Researcher: The target is the ribonuclease P protein component from Pseudomonadota: MNQASDAVEGFGFSKAKHLVKTDEISSVFSFNNRFSSEHFQVLAKPGKHEFARMAVIVSKKTARLASTRNYIKRVAREIFRLQQHQLAGLDMVIRIRRSFSSAEYPGIEQELLTQLERASQKFTRPQVQEVS

The starting antibody Fv is: VH: QVQLQESGPGLVAPSQSLSITCTVSGFPLTYKSVNWVRQPPGKGLEWLGMILPRGKTAYNSALKSRLSISKDNSKSQVFLKMNSLHTDDTARYYCARLGLSILNYWGQGTTVTVSS VL: DIVLTQSPASLSASVGETVTITCRASGNRQSVRAWYQQKQGKSPQLLVYYVGIRKDGVPSRFSGSGSGTQYSLKINSLQPDDFGSYYCQHQRRGITFGGGTKLEIK

Co-folded model of the target and the binder:
């Protein structure tokens, strides 16, 4: 039995770290801090927890087969999980704009990392400050 | 504006312990991980470990039994302790801030020589 | 965990030449996250990340490429200031560095 990578100190991704409530997901969209690429739209806002939370949204229009949607969700979650500590305090939504397969994974990973970094860039403090 | 600065003892005797402090500015330690990296003279970079925003740690498995990383969030300081020093532990020691899978800011490093 | 093999370990080249440094990952999911430049006596500095994104202030003569297990850093029109060591890096749990490439200006 192989020790999973999430068993390395603090890299687990429990259910508490998933955004599931519709109003919380809507709040991220309403905050309007979003970044788009070929396969992803990534949104972020300050959340109410000290840890990062996320939701992956993939529609049947984007990926018809449930197996494809489940693969896409697993990939997005795994990439987020490994970055979660650098995203502390954020509620994030990863919306899938185009389906992808395992053959595309290295490009997909770099694409998503780029959008996650862009979406998180201005949140380097416990609370966002506006300066006029 | 992000800055990291290491402060260490310089010279340490074998079998003793090493303590190095990384003082950071421009970001809170509650939001970003800090990593320790060392470089023996004329050699490559070796990752030692990191401390996560919530205080959990991860270590290089080869050195884990001798390493301890801690921090003080209110003082913006990260601490590296290494026990049971050998002359092979002579190196320049760096702290660096982790972005998304990348070390985007580095301190200047501090040299530690382990010699009798 | 992950092994990153850089080649060459050492390289001499003349000003104006183009050089390529490679980094090979030991597994099929091991992608290079970043390349670092370390000039003599200085700390490492982030140079290129996420395959081909240059950090602000890095000249366009530096370019990264690669996919799968094989990645490259190319330096066009080599300048004297490019002398130093170059390291590739990956992260999954912890951080792994390549063994380094020492670039000497001939």
């Amino acid at each position: 039995m192989n020790q999973a990578s999430d068993a390395v100190e603090g890299f687990g991704f429990s259910k508490a770290k998933h955004l599931v409530k519709t109003d919380e997901i809507s709040s991220v969209f309403s905050f309007n801090n979003r970044f788009s690429s070929e396969h992803f739209q990534v949104l972020a806002k300050p959340g109410k927890h000290e840890f990062a939370r996320m939701a992956v949204i993939v529609s049947k229009k984007t990926a018809r087969l449930a197996s494809t949607r489940n693969y896409i969700k697993r990939v997005a979650r795994e990439i987020f999980r490994l970055q979660q500590h650098q995203l502390a305090g954020l509620d994030m939504v990863i919306r899938i704009r185009r389906s992808f397969s395992s053959a595309e994974y290295p490009g997909i990973e770099q694409e998503l990392l780029t959008q996650l970094e862009r979406a998180s860039q201005k949140f380097t403090r416990p609370q966002v400050q506006e300066v006029s | 504006q992000v800055q990291l600065q290491e402060s260490g003892p310089g010279l340490v005797a074998p079998s003793q312990s090493l303590s190095i402090t990384c003082t950071v500015s421009g970001f809170p330690l509650t939001y970003k991980s800090v990593n320790w990296v060392r470089q023996p003279p004329g050699k490559g970079l070796e990752w030692l470990g990191m401390i996560l925003p919530r205080g959990k740690t991860a270590y290089n498995s080869a050195l884990k039994s001798r390493l301890s990383i801690s921090k003080d969030n209110s003082k913006s300081q990260v601490f590296l302790k290494m026990n049971s020093l050998h002359t092979d532990d002579t190196a320049r020691y760096y702290c660096a801030r982790l972005g998304l899978s990348i070390l985007n800011y580095w301190g200047q490093g501090t040299t530690v020589t382990v010699s009798s | 965990d992950i092994v990153l093999t850089q080649s060459p370990a050492s390289l001499s080249a003349s000003v104006g030449e183009t050089v390529t440094i490679t980094c090979r990952a030991s597994g099929n999911r091991q992608s290079v996250r970043a390349w670092y430049q370390q000039k003599q006596g200085k700390s490492p500095q982030l140079l290129v990340y996420y395959v081909g994104i240059r950090k602000d202030g890095v000249p366009s003569r530096f370019s990264g490429s690669g996919s799968g297990t094989q990645y490259s850093l190319k330096i066009n029109s080599l300048q004297p200031d490019d002398f130093g060591s170059y390291y590739c890096q990956h992260q999954r749990r912890g951080i792994t560095f390549g063994g380094g490439t020492k670039l000497e200006i001939k």

Modeller: Every structure and binding outcome here is computed, and none is measured.

Researcher: Numbering sequentially along the heavy (HC) and light (LC) chains, the first round is HC Ser101→Gly with LC Tyr50→Phe/Arg92→Tyr/Arg93→Lys. Ser101 hydrogen-bonds to target Gln83, Tyr50 rests on target Leu113 and Thr114, Arg92 grazes target Phe11, and Arg93 meets target Ser5. What happens?

Modeller: Predicted binding is about the same, so the start remains the working design. HC Gly101 keeps the backbone bond to Gln83, and LC Phe50 keeps both neighbours. LC Tyr92 and Lys93 reach target Leu82, Lys93 also meets Phe11, and LC Gln91 bonds to Gln83. Gains may offset the lost serine side-chain bond.

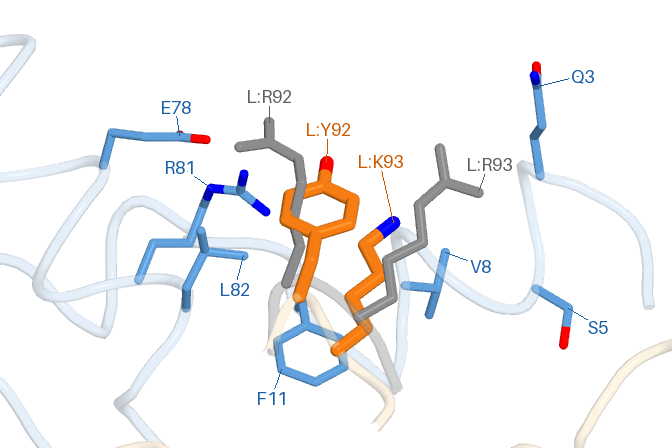
LC Arg92→Tyr/Arg93→Lys near target Ser5, Phe11 and Leu82, with old side chains gray, new ones orange and target residues blue. Each close-up shows one of several predicted models, with close polar atoms joined by dashes; a bond that most other predictions lack is treated as absent in the text.

Researcher: What about HC Leu98→Gln, in CDR-H3? The leucine lies against target Gln86.

Modeller: Predicted affinity increases, and this becomes the working design. HC Gln98 still lies against Gln86, and a polar amide may suit that neighbour better than leucine does. Hydrogen bonds also rearrange. HC Lys32 trades the Gln86 backbone for target Ser120, the HC Leu100 backbone bonds to target Glu117, and LC Gln91 bonds to target Gln83 while HC Ser101 loses its bonds there. The benefit could therefore be indirect.

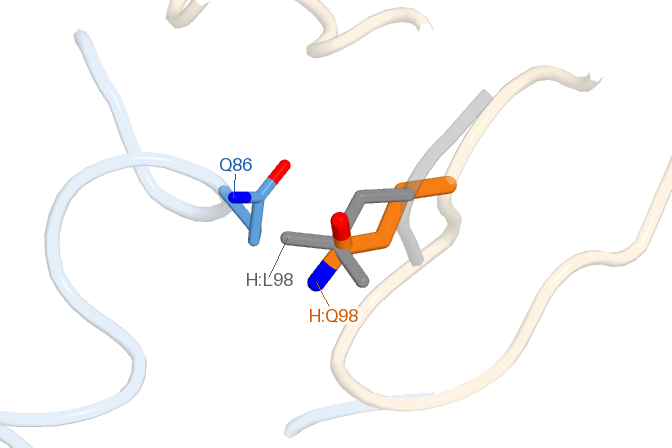
HC Leu98→Gln beside target Gln86.

Researcher: Next is HC Tyr31→Phe with LC Arg29→Ser/Val32→Thr/Arg92→Tyr. In that order, the old residues brush target Thr124, Tyr105, Gln110 and Leu82.

Modeller: Predicted binding is far weaker, and the swaps are dropped. The antibody shifts on the target. HC Phe31 meets target Phe123 and LC Thr32 meets target Leu113, but LC Ser29 and Tyr92 have no lasting partner. LC Arg33 loses Leu113, and LC Gln91 loses its bond to target Gln83. Disturbed light-chain contacts may explain the drop, though no single swap can be blamed.

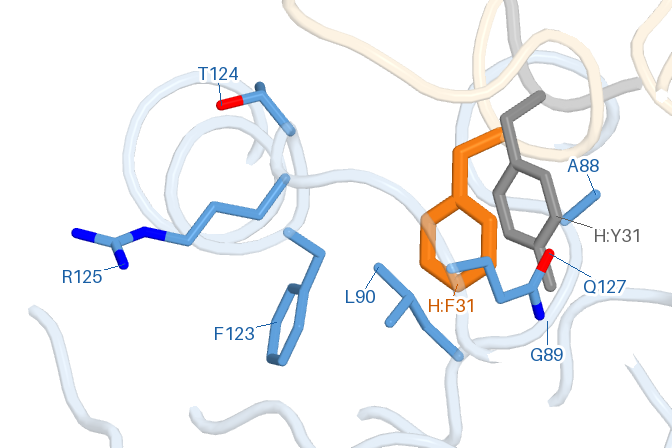
HC Tyr31→Phe near target Ala88, Phe123 and Thr124.

Researcher: And HC Lys56→Glu, in CDR-H2? The lysine touches target Val8 and Gly10 and hydrogen-bonds to the Val8 backbone.

Modeller: Predicted affinity hardly moves, so the working design stands. The antibody repositions, and HC Glu56 only skims target His85. Tolerance of a charge reversal suggests that the lysine's hold on the target's N-terminal stretch is worth little.

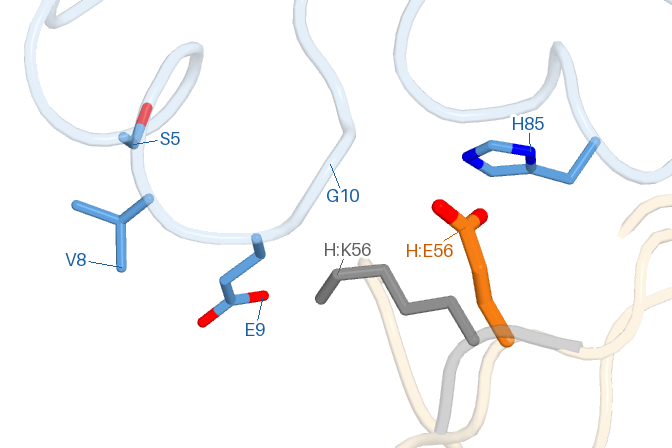
HC Lys56→Glu with target Val8, Glu9, Gly10 and His85.

Researcher: How does HC Ser101→Thr fare? This CDR-H3 serine now makes only glancing contact with target Gln83, Leu113 and Glu117.

Modeller: The swap is expected to help and joins the working design. The binding orientation shifts, with HC Thr101 settling against Leu113 and bonding through its backbone to Glu117. LC Arg33 gains a hydrogen bond to target Gln110. Threonine's extra methyl group plausibly gives the leucine a nonpolar partner, and its branching may steady the loop.

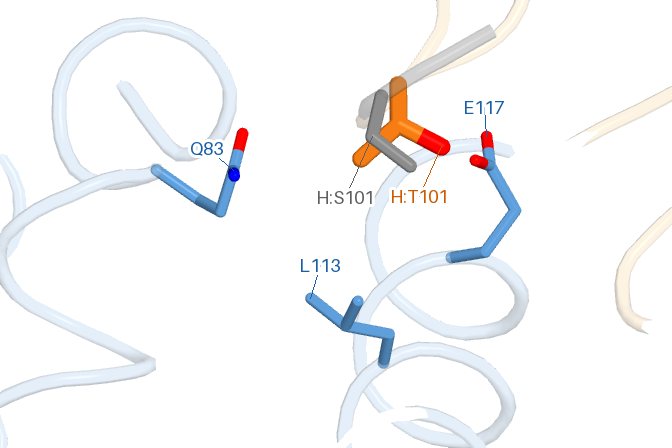
HC Ser101→Thr among target Gln83, Leu113 and Glu117.

Researcher: Consider HC Pro28→Ser, in CDR-H1, where the proline leans on target Arg125.

Modeller: Predicted binding stays level, and the swap is not kept. HC Ser28 just reaches target Pro126. HC Thr30 gains contact with target Glu50, while HC Arg54 comes near the like-charged target Lys17. The proline ring seems dispensable.

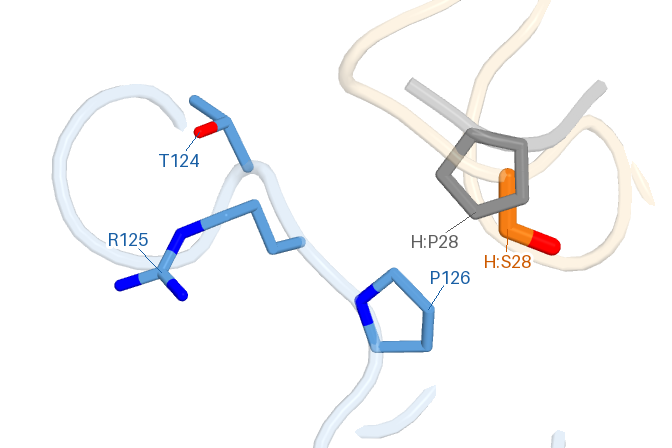
HC Pro28→Ser beside target Thr124, Arg125 and Pro126.

Researcher: What about HC Lys56→Ala? In the working design, the lysine lies along target Val8 and Glu9.

Modeller: It is expected neither to help nor to hurt, so lysine stays. HC Ala56 has no persistent target contact. Like the glutamate, it suggests that this side chain contributes little.

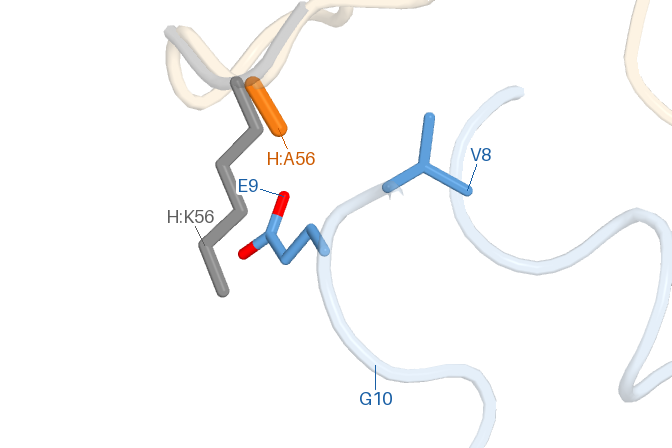
HC Lys56→Ala near target Val8, Glu9 and Gly10.

Researcher: This round combines HC Pro28→Ser/Leu52→Met/Arg54→Asn/Lys56→Gly. Pro28 contacts target Arg125, Leu52 target Glu9 and His85, and Lys56 target Val8 and Glu9. Arg54 grazes Glu9.

Modeller: Predicted binding is stronger, and all four enter the working design. HC Met52 spans target Phe11 and His85. HC Ser28 lightly touches target Pro126, Asn54 target Gly10 and His85, and Gly56 Glu9, while HC Thr30 again meets target Glu50. Flexible methionine may fit well between the two rings, and shedding two long positive side chains may ease the approach of CDR-H2. Ser28 made no difference alone, and the credit cannot be assigned to any one swap.

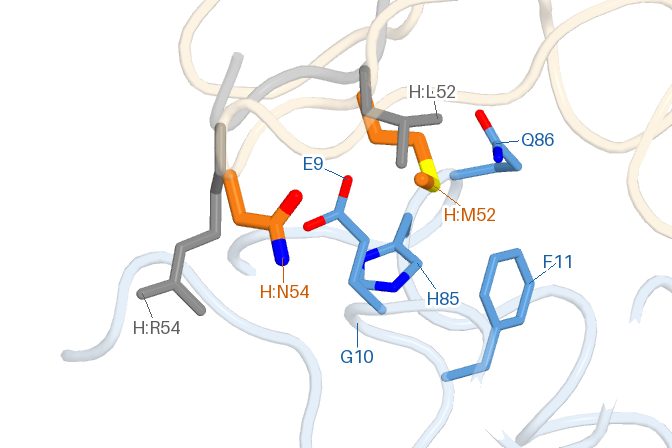
HC Leu52→Met/Arg54→Asn near target Glu9, Phe11 and His85.

Researcher: Then LC Tyr49→Phe, a framework position that sits against target Glu117.

Modeller: Predicted affinity is essentially unchanged, and tyrosine is retained. LC Phe49 only brushes Glu117 and target Gln121. The hydroxyl appears to bring closer contact without adding much.

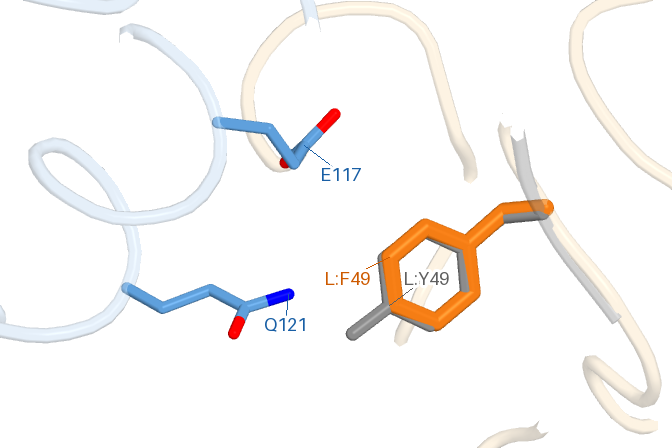
LC Tyr49→Phe beside target Glu117 and Gln121.

Researcher: What does LC Asn28→Gly do? This CDR-L1 asparagine skims target Pro106.

Modeller: Predicted binding is much as before, and the working design is unaltered. LC Gly28 makes no stable contact, but there was probably little to lose at this edge.

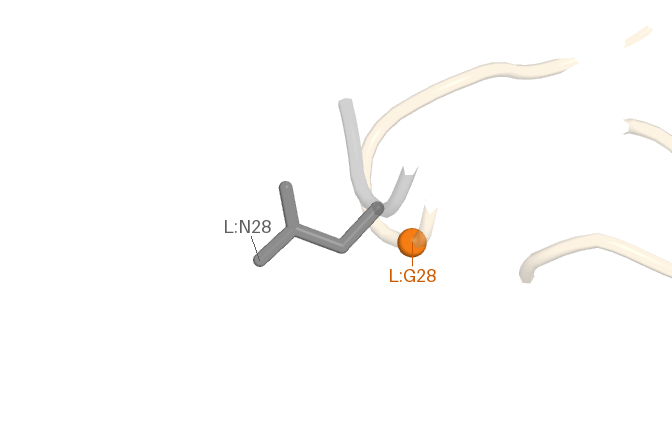
LC Asn28→Gly, with no target residue close enough to be drawn.

Researcher: And LC Arg92→Phe, in CDR-L3? The arginine is in faint contact with target Leu82 and Gln83.

Modeller: No real change in affinity is predicted, so arginine remains. LC Phe92 merely grazes Leu82, probably burying too little of its ring to gain from being hydrophobic.

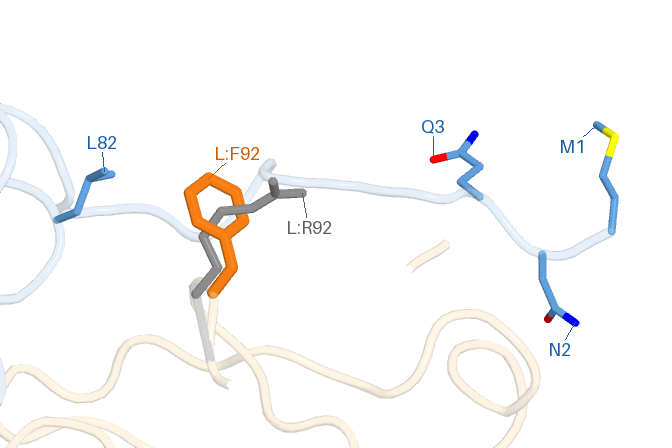
LC Arg92→Phe near target Met1, Gln3 and Leu82.

Researcher: Now take HC Met52→Leu/Ile102→Phe with LC Gln91→Glu/Arg93→Thr. Met52 contacts target Phe11 and His85, Ile102 rests on target Glu117, and Gln91 bonds to target Gln83. Arg93 touches Phe11 and sits near the like-charged target Arg81.

Modeller: Predicted binding comes out about even, and none is adopted. Each new residue keeps those contacts, and the charge conflict with Arg81 disappears. However, hydrogen bonds are lost from HC Lys32 to target Ser120, HC Thr101 to Glu117, and LC Val32 to target Gln110, so the effects may cancel. Leucine reaches both rings too, which weakens the case that methionine is special at HC 52.

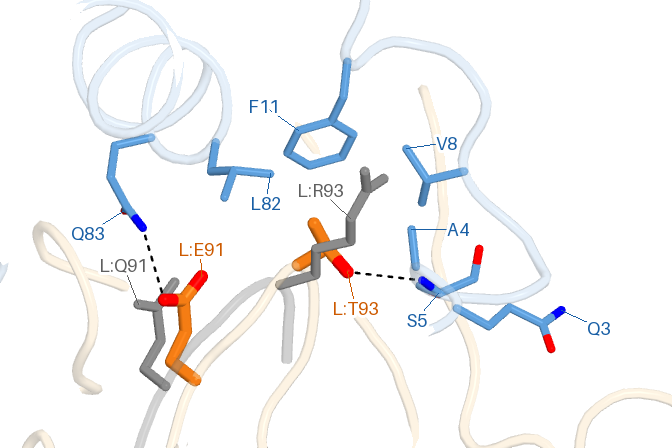
LC Gln91→Glu/Arg93→Thr near target Phe11, Leu82 and Gln83.

Researcher: What about LC Arg93→Gly alone, given that arginine's contact with target Phe11 and closeness to target Arg81?

Modeller: The swap is expected to be neutral and is left out. LC Gly93 has no steady partner. Relief from repulsion may balance the lost Phe11 contact, or neither may matter much.

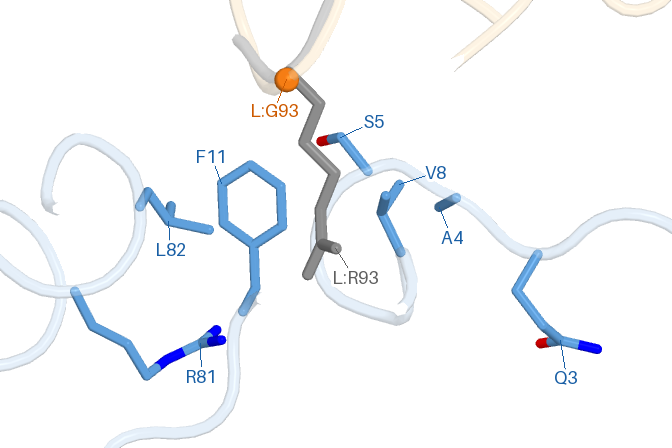
LC Arg93→Gly near target Phe11, Arg81 and Leu82.

Researcher: And HC Gly26→Arg, in CDR-H1? The glycine just reaches target Thr124.

Modeller: Predicted affinity holds steady, and glycine stays. HC Arg26 only brushes target Pro126 and forms no salt bridge, so it probably points mostly into solvent.

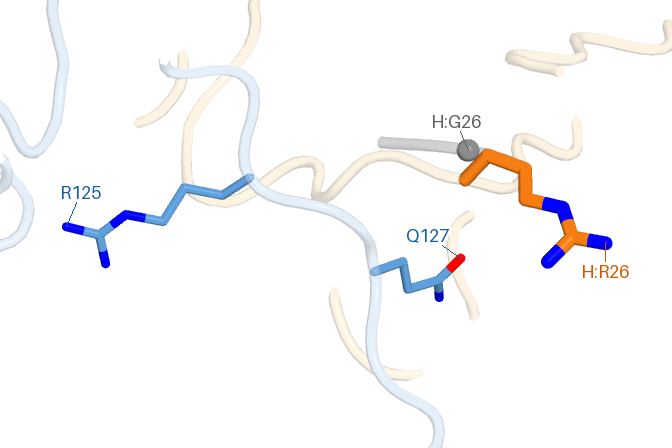
HC Gly26→Arg near target Arg125 and Gln127.

Researcher: Which design is best overall?

Modeller: It is the one carrying HC Pro28→Ser/Leu52→Met/Arg54→Asn/Lys56→Gly/Leu98→Gln/Ser101→Thr, with the light chain unchanged. Its predicted binding is far stronger than the start's, and its interface is modelled with confidence.

Its sequence is: VH: QVQLQESGPGLVAPSQSLSITCTVSGFSLTYKSVNWVRQPPGKGLEWLGMIMPNGGTAYNSALKSRLSISKDNSKSQVFLKMNSLHTDDTARYYCARQGLTILNYWGQGTTVTVSS VL: DIVLTQSPASLSASVGETVTITCRASGNRQSVRAWYQQKQGKSPQLLVYYVGIRKDGVPSRFSGSGSGTQYSLKINSLQPDDFGSYYCQHQRRGITFGGGTKLEIK

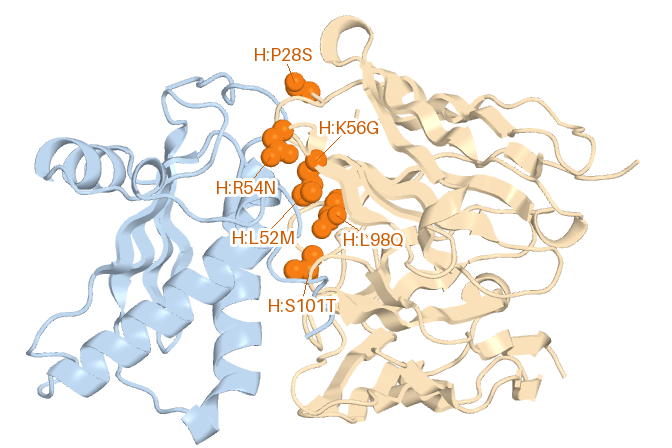
The whole final complex, with the target pale blue, the binder pale orange and side chains that differ from the start as orange spheres.

Researcher: So what does this target want from a binder?

Modeller: The predictions favor a CDR-H3 seated on the target's helices around Gln83 to Leu87 and Leu113 to Glu117. Hydrophobic HC Leu100 contacts target Leu87, Leu113 and Leu116. Beside it, small, branched HC Thr101 suits Leu113, and both backbones bond to Glu117. Target Gln86 favors polar neighbours, HC Gln98 and Ser33, while target Phe11 and His85 take a flexible nonpolar side chain at HC 52, in a loop carrying less positive charge.

Around that core, the modelled interface uses HC Tyr31 against target Ala88 and Arg125, HC Lys32 bonding to target Ser120, and the LC Tyr50 ring over Leu113 and target Thr114. LC Arg33 supplies a positive charge for target Glu109, and LC Gln91 a polar partner for Gln83.

The predictions argue against changing HC 31 and LC 29, 32 and 92 together in the way tried here. They also give no reason to add bulk at HC 26 or LC 92, or to remove the side chain at LC 28 or 93.